The target is a chalcone isomerase domain-containing protein from *Massilia eburnea*, possibly shown here as a single domain, and the binder is a small helical protein. The site poses a mixed chemical problem. Its centre is a strand surface rich in greasy and aromatic side chains, which favors water-excluding contact. Around that centre lie several arginines and a few acids, which reward opposite charges and can penalize like ones. A binder has to cover the greasy part without mishandling the charged rim.

Target sequence: MASPTWRDEVPDALVVGRGEMRWLGFRIYRAVLWGDRQPFDPGSKFALQLTYYRSISRDRLVNTSMDEMRRIGSAPRDEVGQTRWRSLLQGAFVDVQPGDQLTGVSIPGYGMRFYHGEKQLADISDPVLAKAFFDIWLNEKSRDPELRSQLLGKSP

Starting binder sequence: KMSKKEFVAALREKAEELPGSREARFILMLSDEELERLIDRAKAAASGGSDMSDKNRRKLKKVMNVFDPLFKNYLN

Co-folded model of the target and the binder:
């Protein structure tokens, strides 16, 4: 029996959009947003697949995610809540090297699952965290509105 | 005067002290060679010879401000 992949989570997945995150001309990662329908509905299942060009530690991936959720205003205000979310994300990430893929699958009403390549790393049954996490890329307050537009399949 | 290699190390050390800074996090993602290229871009921008886009000039200025006075001291 083959291990489940993120494709099993989003049957009939189609590319909604794709883009590349750059900083001062340095490529950081490319991203593909996969959805289960057209037009894209953030309230249905989808997957955000990142392919990294960089070696980035797990702790930096987690810290960056927490900081962006705090900046957008979607993270808990209390220390206990933030510590809990940080701990959950630590279980969902690994150190990445150039070429590594981390894929997050949004499962509406339930939460999210994370994959390193085809290997499931985490199953997070927290729909508030899942919304906040994917909003890093998909919210109107995303730090990279050009990448957000590309991921949502809008004109460049 | 600090060598470029020593300056790269100083930038990394300072970036580790700034965990809330987006710019510091990107600095920590770059290789030594890429940081050297970034330093070269900062030198070119200071001399007015850069062909950098306005968007990237603003980003570079923000990096230099976050690490002030390291860039000013090194580039002088």
């Amino acid at each position: 029996m083959a291990s489940p992949t993120w494709r099993d989570e989003v049957p009939d997945a189609l590319v909604v959009g794709r883009g590349e995150m750059r900083w001062l001309g340095f490529r950081i990662y490319r991203a593909v947003l996969w959805g289960d329908r057209q037009p894209f509905d953030p309230g249905s299942k989808f997957a955000l697949q990142l392919t990294y060009y960089r070696s980035i530690s797990r702790d930096r991936l987690v810290n960056t995610s927490m900081d962006e959720m705090r900046r957008i205003g979607s993270a808990p205000r209390d220390e206990v809540g933030q510590t809990r979310w940080r701990s959950l994300l630590q279980g969902a990430f690994v150190d990445v090297q150039p070429g590594d893929q981390l894929t997050g699958v949004s499962i509406p009403g339930y939460g999210m699952r994370f994959y390193h390549g085809e290997k499931q790393l985490a199953d997070i049954s927290d729909p508030v965290l899942a919304k906040a996490f994917f909003d890093i890329w998909l919210n109107e307050k995303s730090r990279d509105p050009e990448l957000r537009s590309q991921l949502l399949g809008k004109s460049p | 005067k600090m060598s470029k290699k020593e300056f790269v190390a100083a930038l990394r050390e300072k970036a580790e002290e700034l965990p809330g800074s987006r710019e510091a996090r990107f600095i920590l993602m770059l290789s030594d060679e890429e940081l050297e290229r970034l330093i070269d871009r900062a030198k070119a921008a200071a001399s007015g010879g850069s062909d950098m886009s306005d968007k990237n000039r603003r980003k570079l200025k923000k990096v230099m401000n976050v690490f002030d006075p390291l860039f000013k001291n090194y580039l002088n």

In the target, Met21, Trp23, Phe26 and Ile28 lie on strands, with Leu24 in a loop between them. Arg54, Arg60 and Arg143 supply positive charge, and Asp67 and Asp144 negative charge. The binder meets this surface mainly with helices 2, 3 and 4. Nothing here has been measured in a laboratory: the structures and the outcomes are all computed. Each trial changes the parent, meaning the best design so far, and a mutated design becomes the new parent only if it is predicted to be better.

Trial 1 makes the mutation F26W, in the middle of binder helix 2. Predicted affinity falls, and the parent stays. The original Phe26 packs against target Met21, Trp23 and Ile28, and the new Trp26 touches the same three. What disappears is a neighboring contact, between binder Ile27 and target Trp23. The larger ring system may be crowding its surroundings.

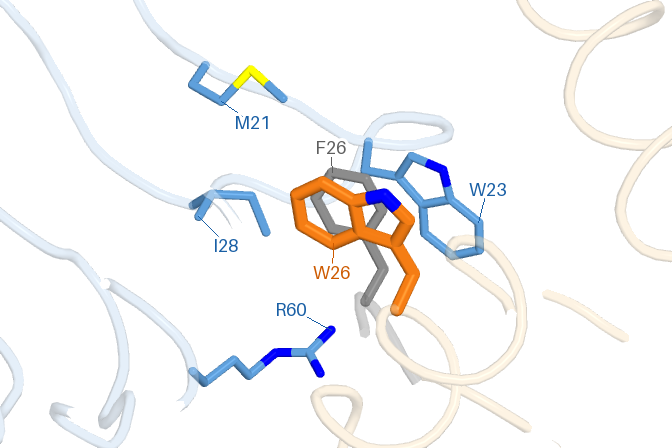
Close-up of F26W, with the old side chain in gray, the new one in orange and target residues Met21, Trp23, Ile28 and Arg60 in blue. These views use one predicted model apiece and draw its polar contacts as dashes; some don't hold up in repeat predictions, and the text doesn't count them.

Trial 2 returns to the same binder position with F26L. The mutation is predicted to be tolerated, with no real change, so the parent is kept. Leu26 still packs on target Trp23 and Ile28 but no longer reaches Met21. Leucine is smaller and not aromatic, yet it is still greasy, which probably suits this patch well enough.

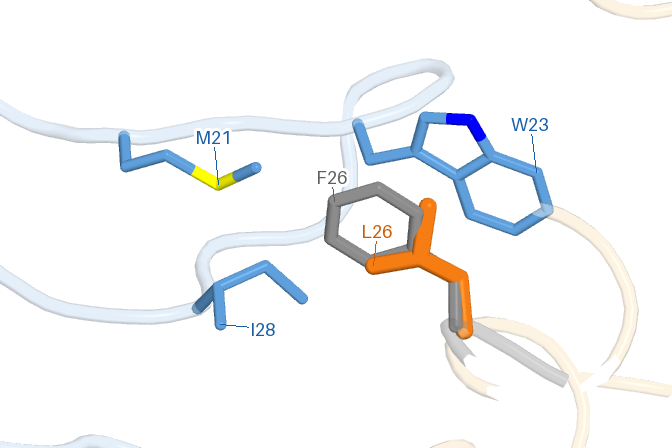
Close-up of F26L, with target residues Met21, Trp23 and Ile28.

Trial 3 tries F26D. This is computed to be strongly unfavorable, and the parent remains in place. Asp26 gains a hydrogen bond to target Trp23 and keeps some contact with it, but the packing on Met21 and Ile28 is gone. A small charged group is likely a poor substitute for a greasy one here, and one hydrogen bond does not make up the difference in the prediction.

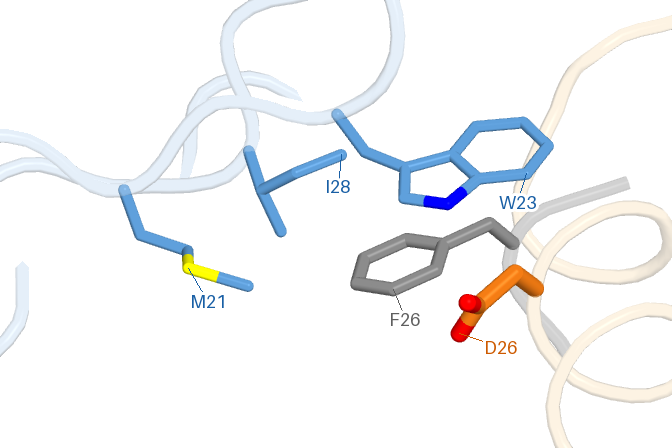
Close-up of F26D, with target residues Met21, Trp23 and Ile28.

Trial 4 moves to helix 4 with K59E, which swaps a positive side chain for a negative one. Predicted affinity rises, and this design becomes the new parent. Lys59 packs only on target Leu24. Glu59 keeps that contact and adds both packing on and a hydrogen bond to target Trp23. The added polar contact with Trp23 is a plausible reason for the gain.

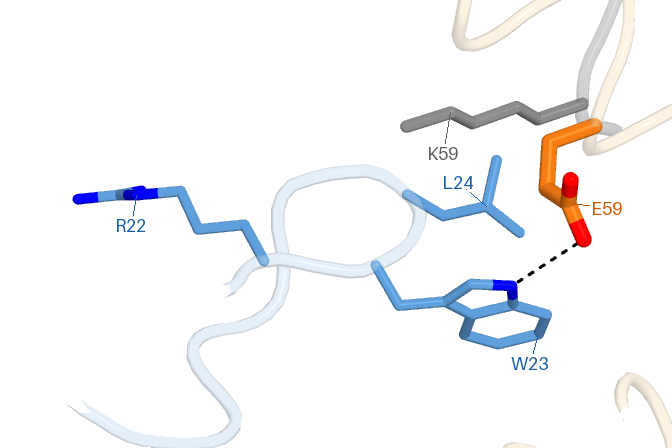
Close-up of K59E, with target residues Arg22, Trp23 and Leu24.

Trial 5 shortens an acidic side chain on helix 2 with E23D. The modelled interaction is essentially unchanged, so the parent stays. Glu23 makes only marginal contact with target Trp23, whereas Asp23 packs on it and forms a hydrogen bond. At the same time, binder Glu59 loses its own packing and hydrogen bond with Trp23. One acid seems to take over from the other, which may be why nothing is gained overall.

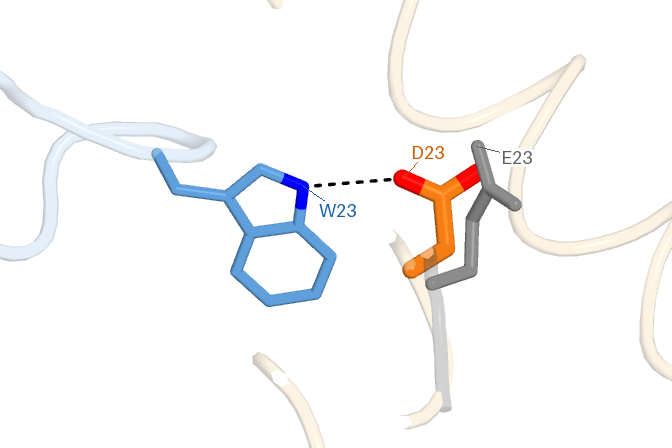
Close-up of E23D, with target residue Trp23.

Trial 6 trims helix 3 with R41A. The mutation is predicted to be tolerated, at neither gain nor cost, and the parent does not change. Arg41 hydrogen-bonds to the backbone of target Leu24 and packs on target Phe26, while Ala41 has no lasting contact with the target. Losing both interactions without a penalty suggests that they contribute little to the predicted binding.

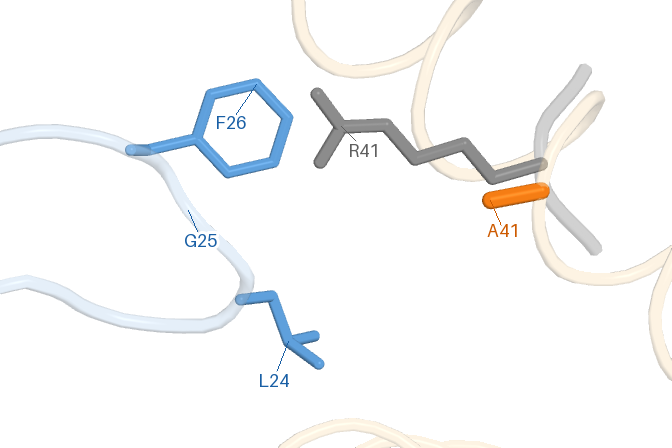
Close-up of R41A, with target residues Leu24, Gly25 and Phe26.

Trial 7 replaces an arginine near the start of helix 2, R22H. It is predicted to be severely damaging, and the parent is retained. Binder Arg22 packs against target Arg143 even though the two carry like charges, and His22 is left with only a fleeting contact there. Easing a charge clash might have been expected to help, but the prediction goes the other way. The lost packing may be part of the reason.

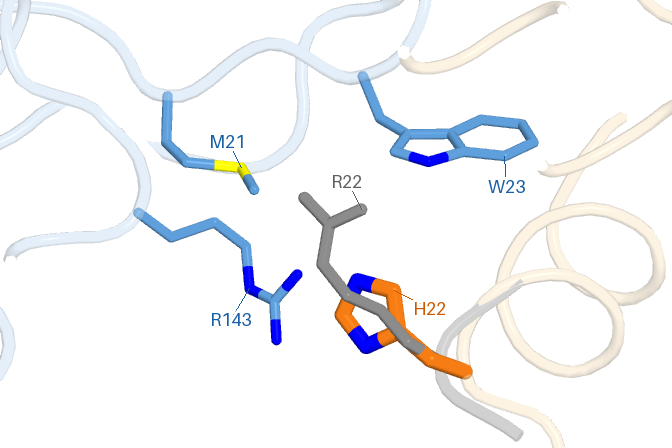
Close-up of R22H, with target residues Met21, Trp23 and Arg143.

Trial 8 brings N56M, on helix 4. Predicted affinity holds level, and the parent carries on. Asn56 and Met56 both pack on target Leu24. Around them, binder Glu23, Leu30 and Leu38 gain packing on target Trp23, while Glu59 loses its packing and hydrogen bond there. These gains and losses may roughly cancel.

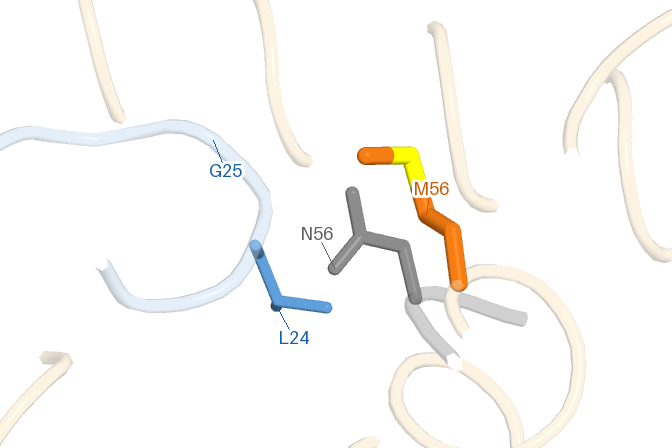
Close-up of N56M, with target residues Leu24 and Gly25.

Trial 9 puts a charge on helix 2 with I27E. The mutation is expected to hurt badly, and the parent stands. Ile27 packs on target Trp23, but the model cannot place the side chain of Glu27 reliably. Swapping a greasy group for a charged one beside an aromatic residue likely costs more than it offers.

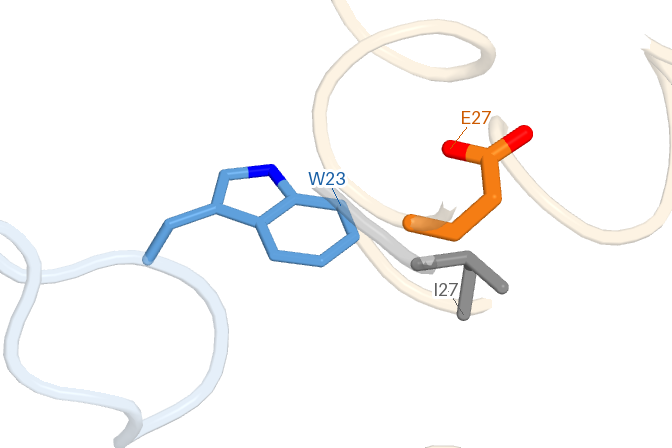
Close-up of I27E, with target residue Trp23.

Trial 10 combines two mutations, R22H on helix 2 and R37E on helix 3. The pair is computed to be unfavorable, and the parent is not replaced. This time His22 both packs on and hydrogen-bonds to target Arg143, and Glu37 packs on target Phe26, where Arg37 makes only slight contact. Binder Met29 loses its packing on target Arg54. The new contacts do not explain the decline, and the trial cannot say which mutation is responsible.

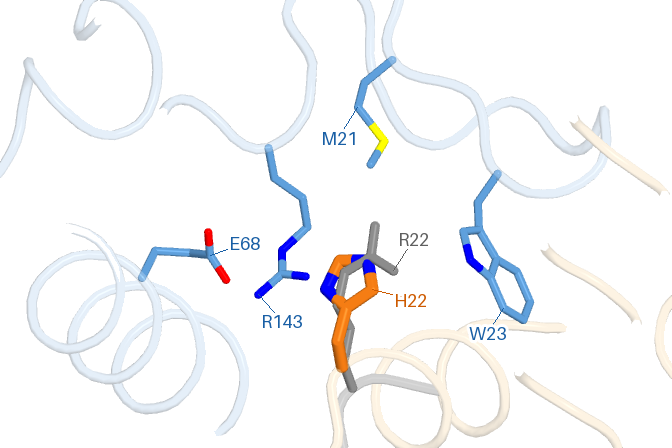
Close-up of R22H, with target residues Met21, Trp23, Glu68 and Arg143.

Trial 11 tests a large aromatic residue on helix 2, E23W. The modelled interaction gets weaker, so the parent is kept. Trp23 of the binder touches Trp23 of the target no more than Glu23 does, although binder Leu30 now packs on that target residue. The contacts give no clear reason for the loss; they show only that added bulk here brings no added grip.

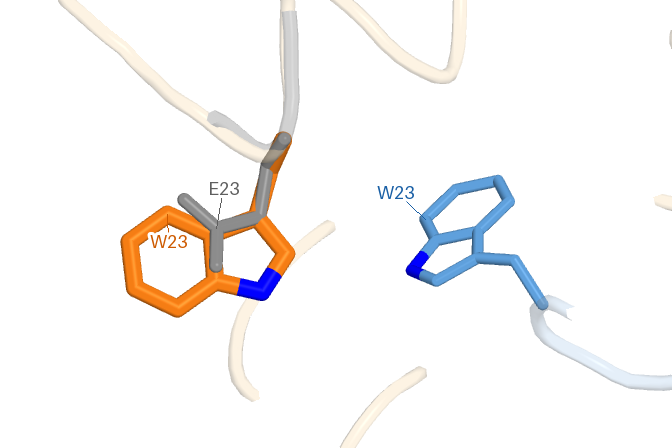
Close-up of E23W, with target residue Trp23.

Trial 12 pairs M29I, at the end of helix 2, with R41M, on helix 3. Together they are predicted to be advantageous, and the double mutant becomes the new parent. Ile29 keeps the packing of Met29 on target Ile28, Arg54 and Ile56. Met41 gives up the hydrogen bond of Arg41 to the backbone of Leu24 but packs on both Leu24 and Phe26. More greasy contact on helix 3 may contribute, though the two mutations' shares cannot be separated.

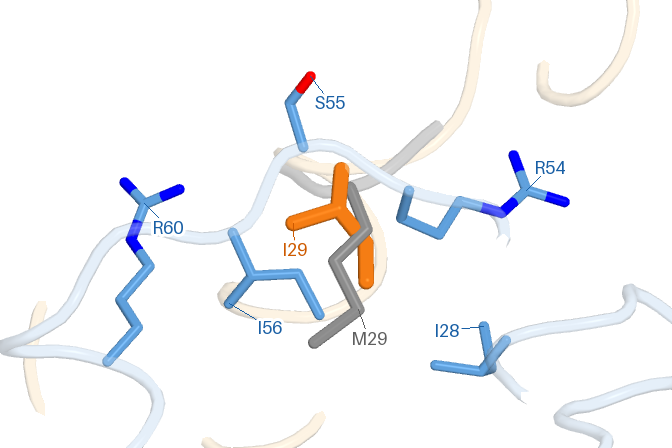
Close-up of M29I, with target residues Ile28, Arg54, Ser55, Ile56 and Arg60.

Trial 13 goes back to helix 2 with F26M. Predicted affinity falls, and the parent remains. Met26 packs on target Trp23 and Ile28 but not Met21. Elsewhere, binder Glu16 gains a salt bridge with target Arg60, and Lys55 loses one with target Asp144. Leu26 also gave up Met21, without a penalty, so that missing contact alone does not account for the result.

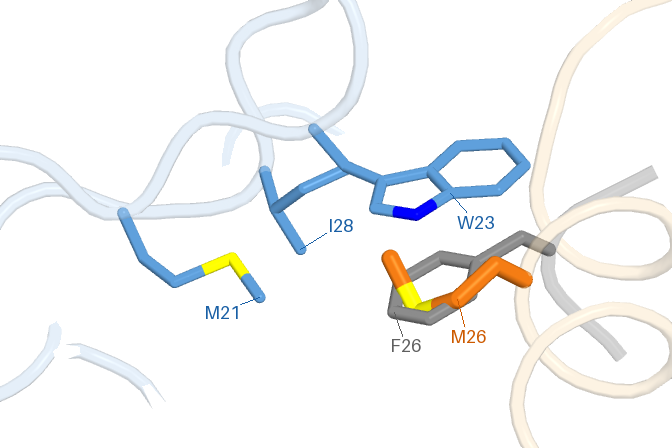
Close-up of F26M, with target residues Met21, Trp23 and Ile28.

Trial 14 joins R22H to F26M. The pair is predicted to be tolerated, leaving affinity about level, and the parent holds its place. His22 keeps its packing on target Arg143, and Met26 again touches Trp23 and Ile28 but not Met21. The salt bridge between binder Glu16 and target Arg60 appears here too. Why the pair fares better than F26M alone is not clear from the contacts.

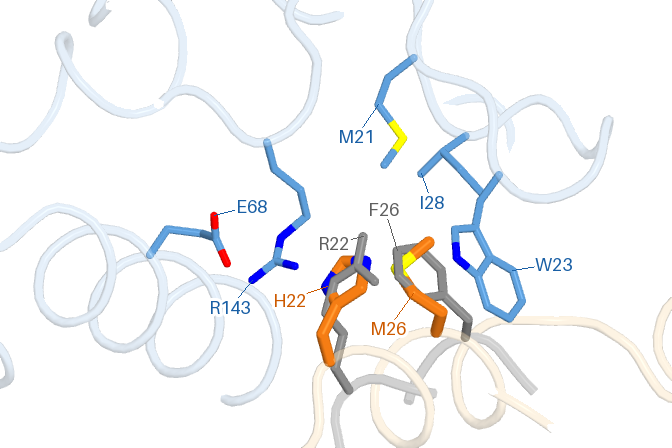
Close-up of F26M and R22H, with target residues Met21, Trp23, Ile28, Glu68 and Arg143.

Trial 15 removes a charged side chain from helix 4 with K61A. The prediction hardly moves, and the parent is unchanged. Neither Lys61 nor Ala61 has a stable contact with the target, which fits the flat result. Binder Glu16 does gain a salt bridge with target Arg60, without visible benefit.

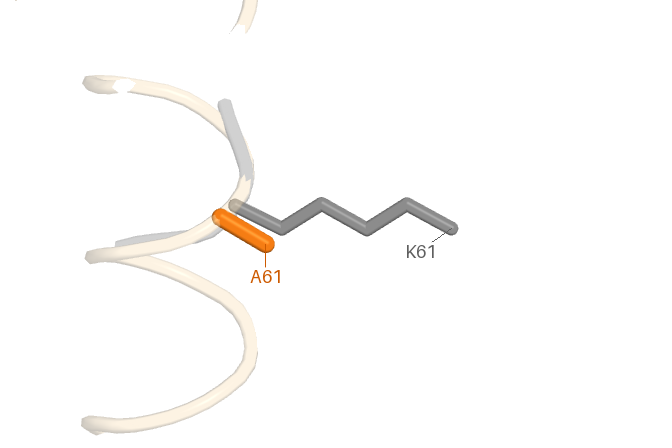
Close-up of K61A, with no target residue near enough to be drawn.

Trial 16 makes two mutations, I29D on helix 2 and E59D on helix 4. The combination is predicted to be severely damaging, and the parent is kept. Asp29 forms a salt bridge with target Arg60, and its backbone hydrogen-bonds to Arg54, but the packing of Ile29 is lost. Asp59 still packs on Leu24 but loses both contacts with Trp23. Replacing a greasy side chain with a charged one probably hurts, though the trial does not separate the two mutations.

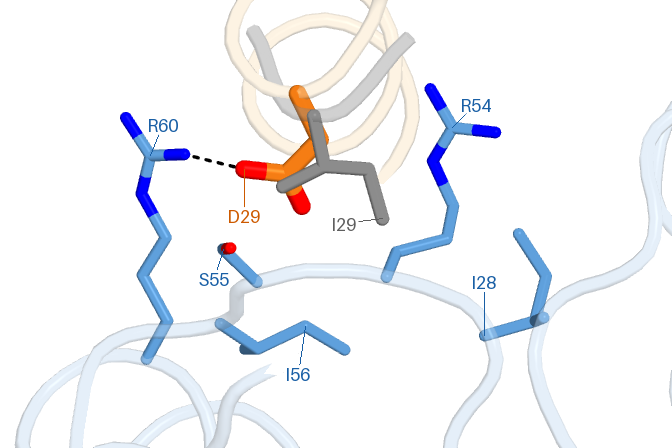
Close-up of I29D, with target residues Ile28, Arg54, Ser55, Ile56 and Arg60.

The best design overall is therefore the parent left standing, which carries K59E, M29I and R41M and is predicted to bind better than the starting design.

Final binder sequence: KMSKKEFVAALREKAEELPGSREARFILILSDEELERLIDMAKAAASGGSDMSDKNRRELKKVMNVFDPLFKNYLN

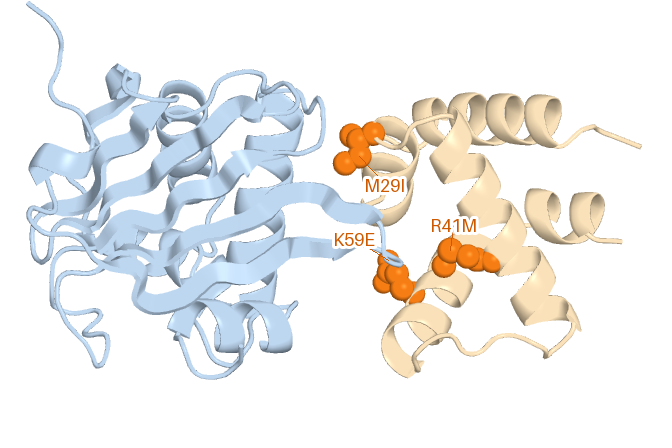
The whole final complex, with the target in pale blue, the binder in pale orange and the side chains that differ from the start as orange spheres.

The predictions favor a binder that keeps the greasy face of helix 2 against the target's strands. Position 26 wants a medium-sized greasy side chain: phenylalanine and leucine do about equally well, tryptophan and methionine alone do worse, and aspartate does far worse. Position 27 should also stay greasy, since glutamate beside target Trp23 is predicted to be very costly. Isoleucine at 29 belongs to a favorable pair and aspartate to a very poor one, which hints at the same need, though neither was tested alone.

On helix 4, glutamate at 59 is the clearest single improvement, reaching Trp23 while holding on to Leu24. On helix 3, position 41 is forgiving: alanine matches arginine, and methionine appears in a winning pair. Arginine at 22 is the safer choice despite its closeness to target Arg143, because histidine is harmful alone and harmless only alongside F26M, in a later parent. At position 23, neither a shorter acid nor a bulky aromatic improves on glutamate.

The main thing to avoid is putting a charge where the binder covers the greasy strands, even when it brings a new hydrogen bond or salt bridge. Polar contacts seem to help most when, as at position 59, they add to the existing packing instead of replacing it.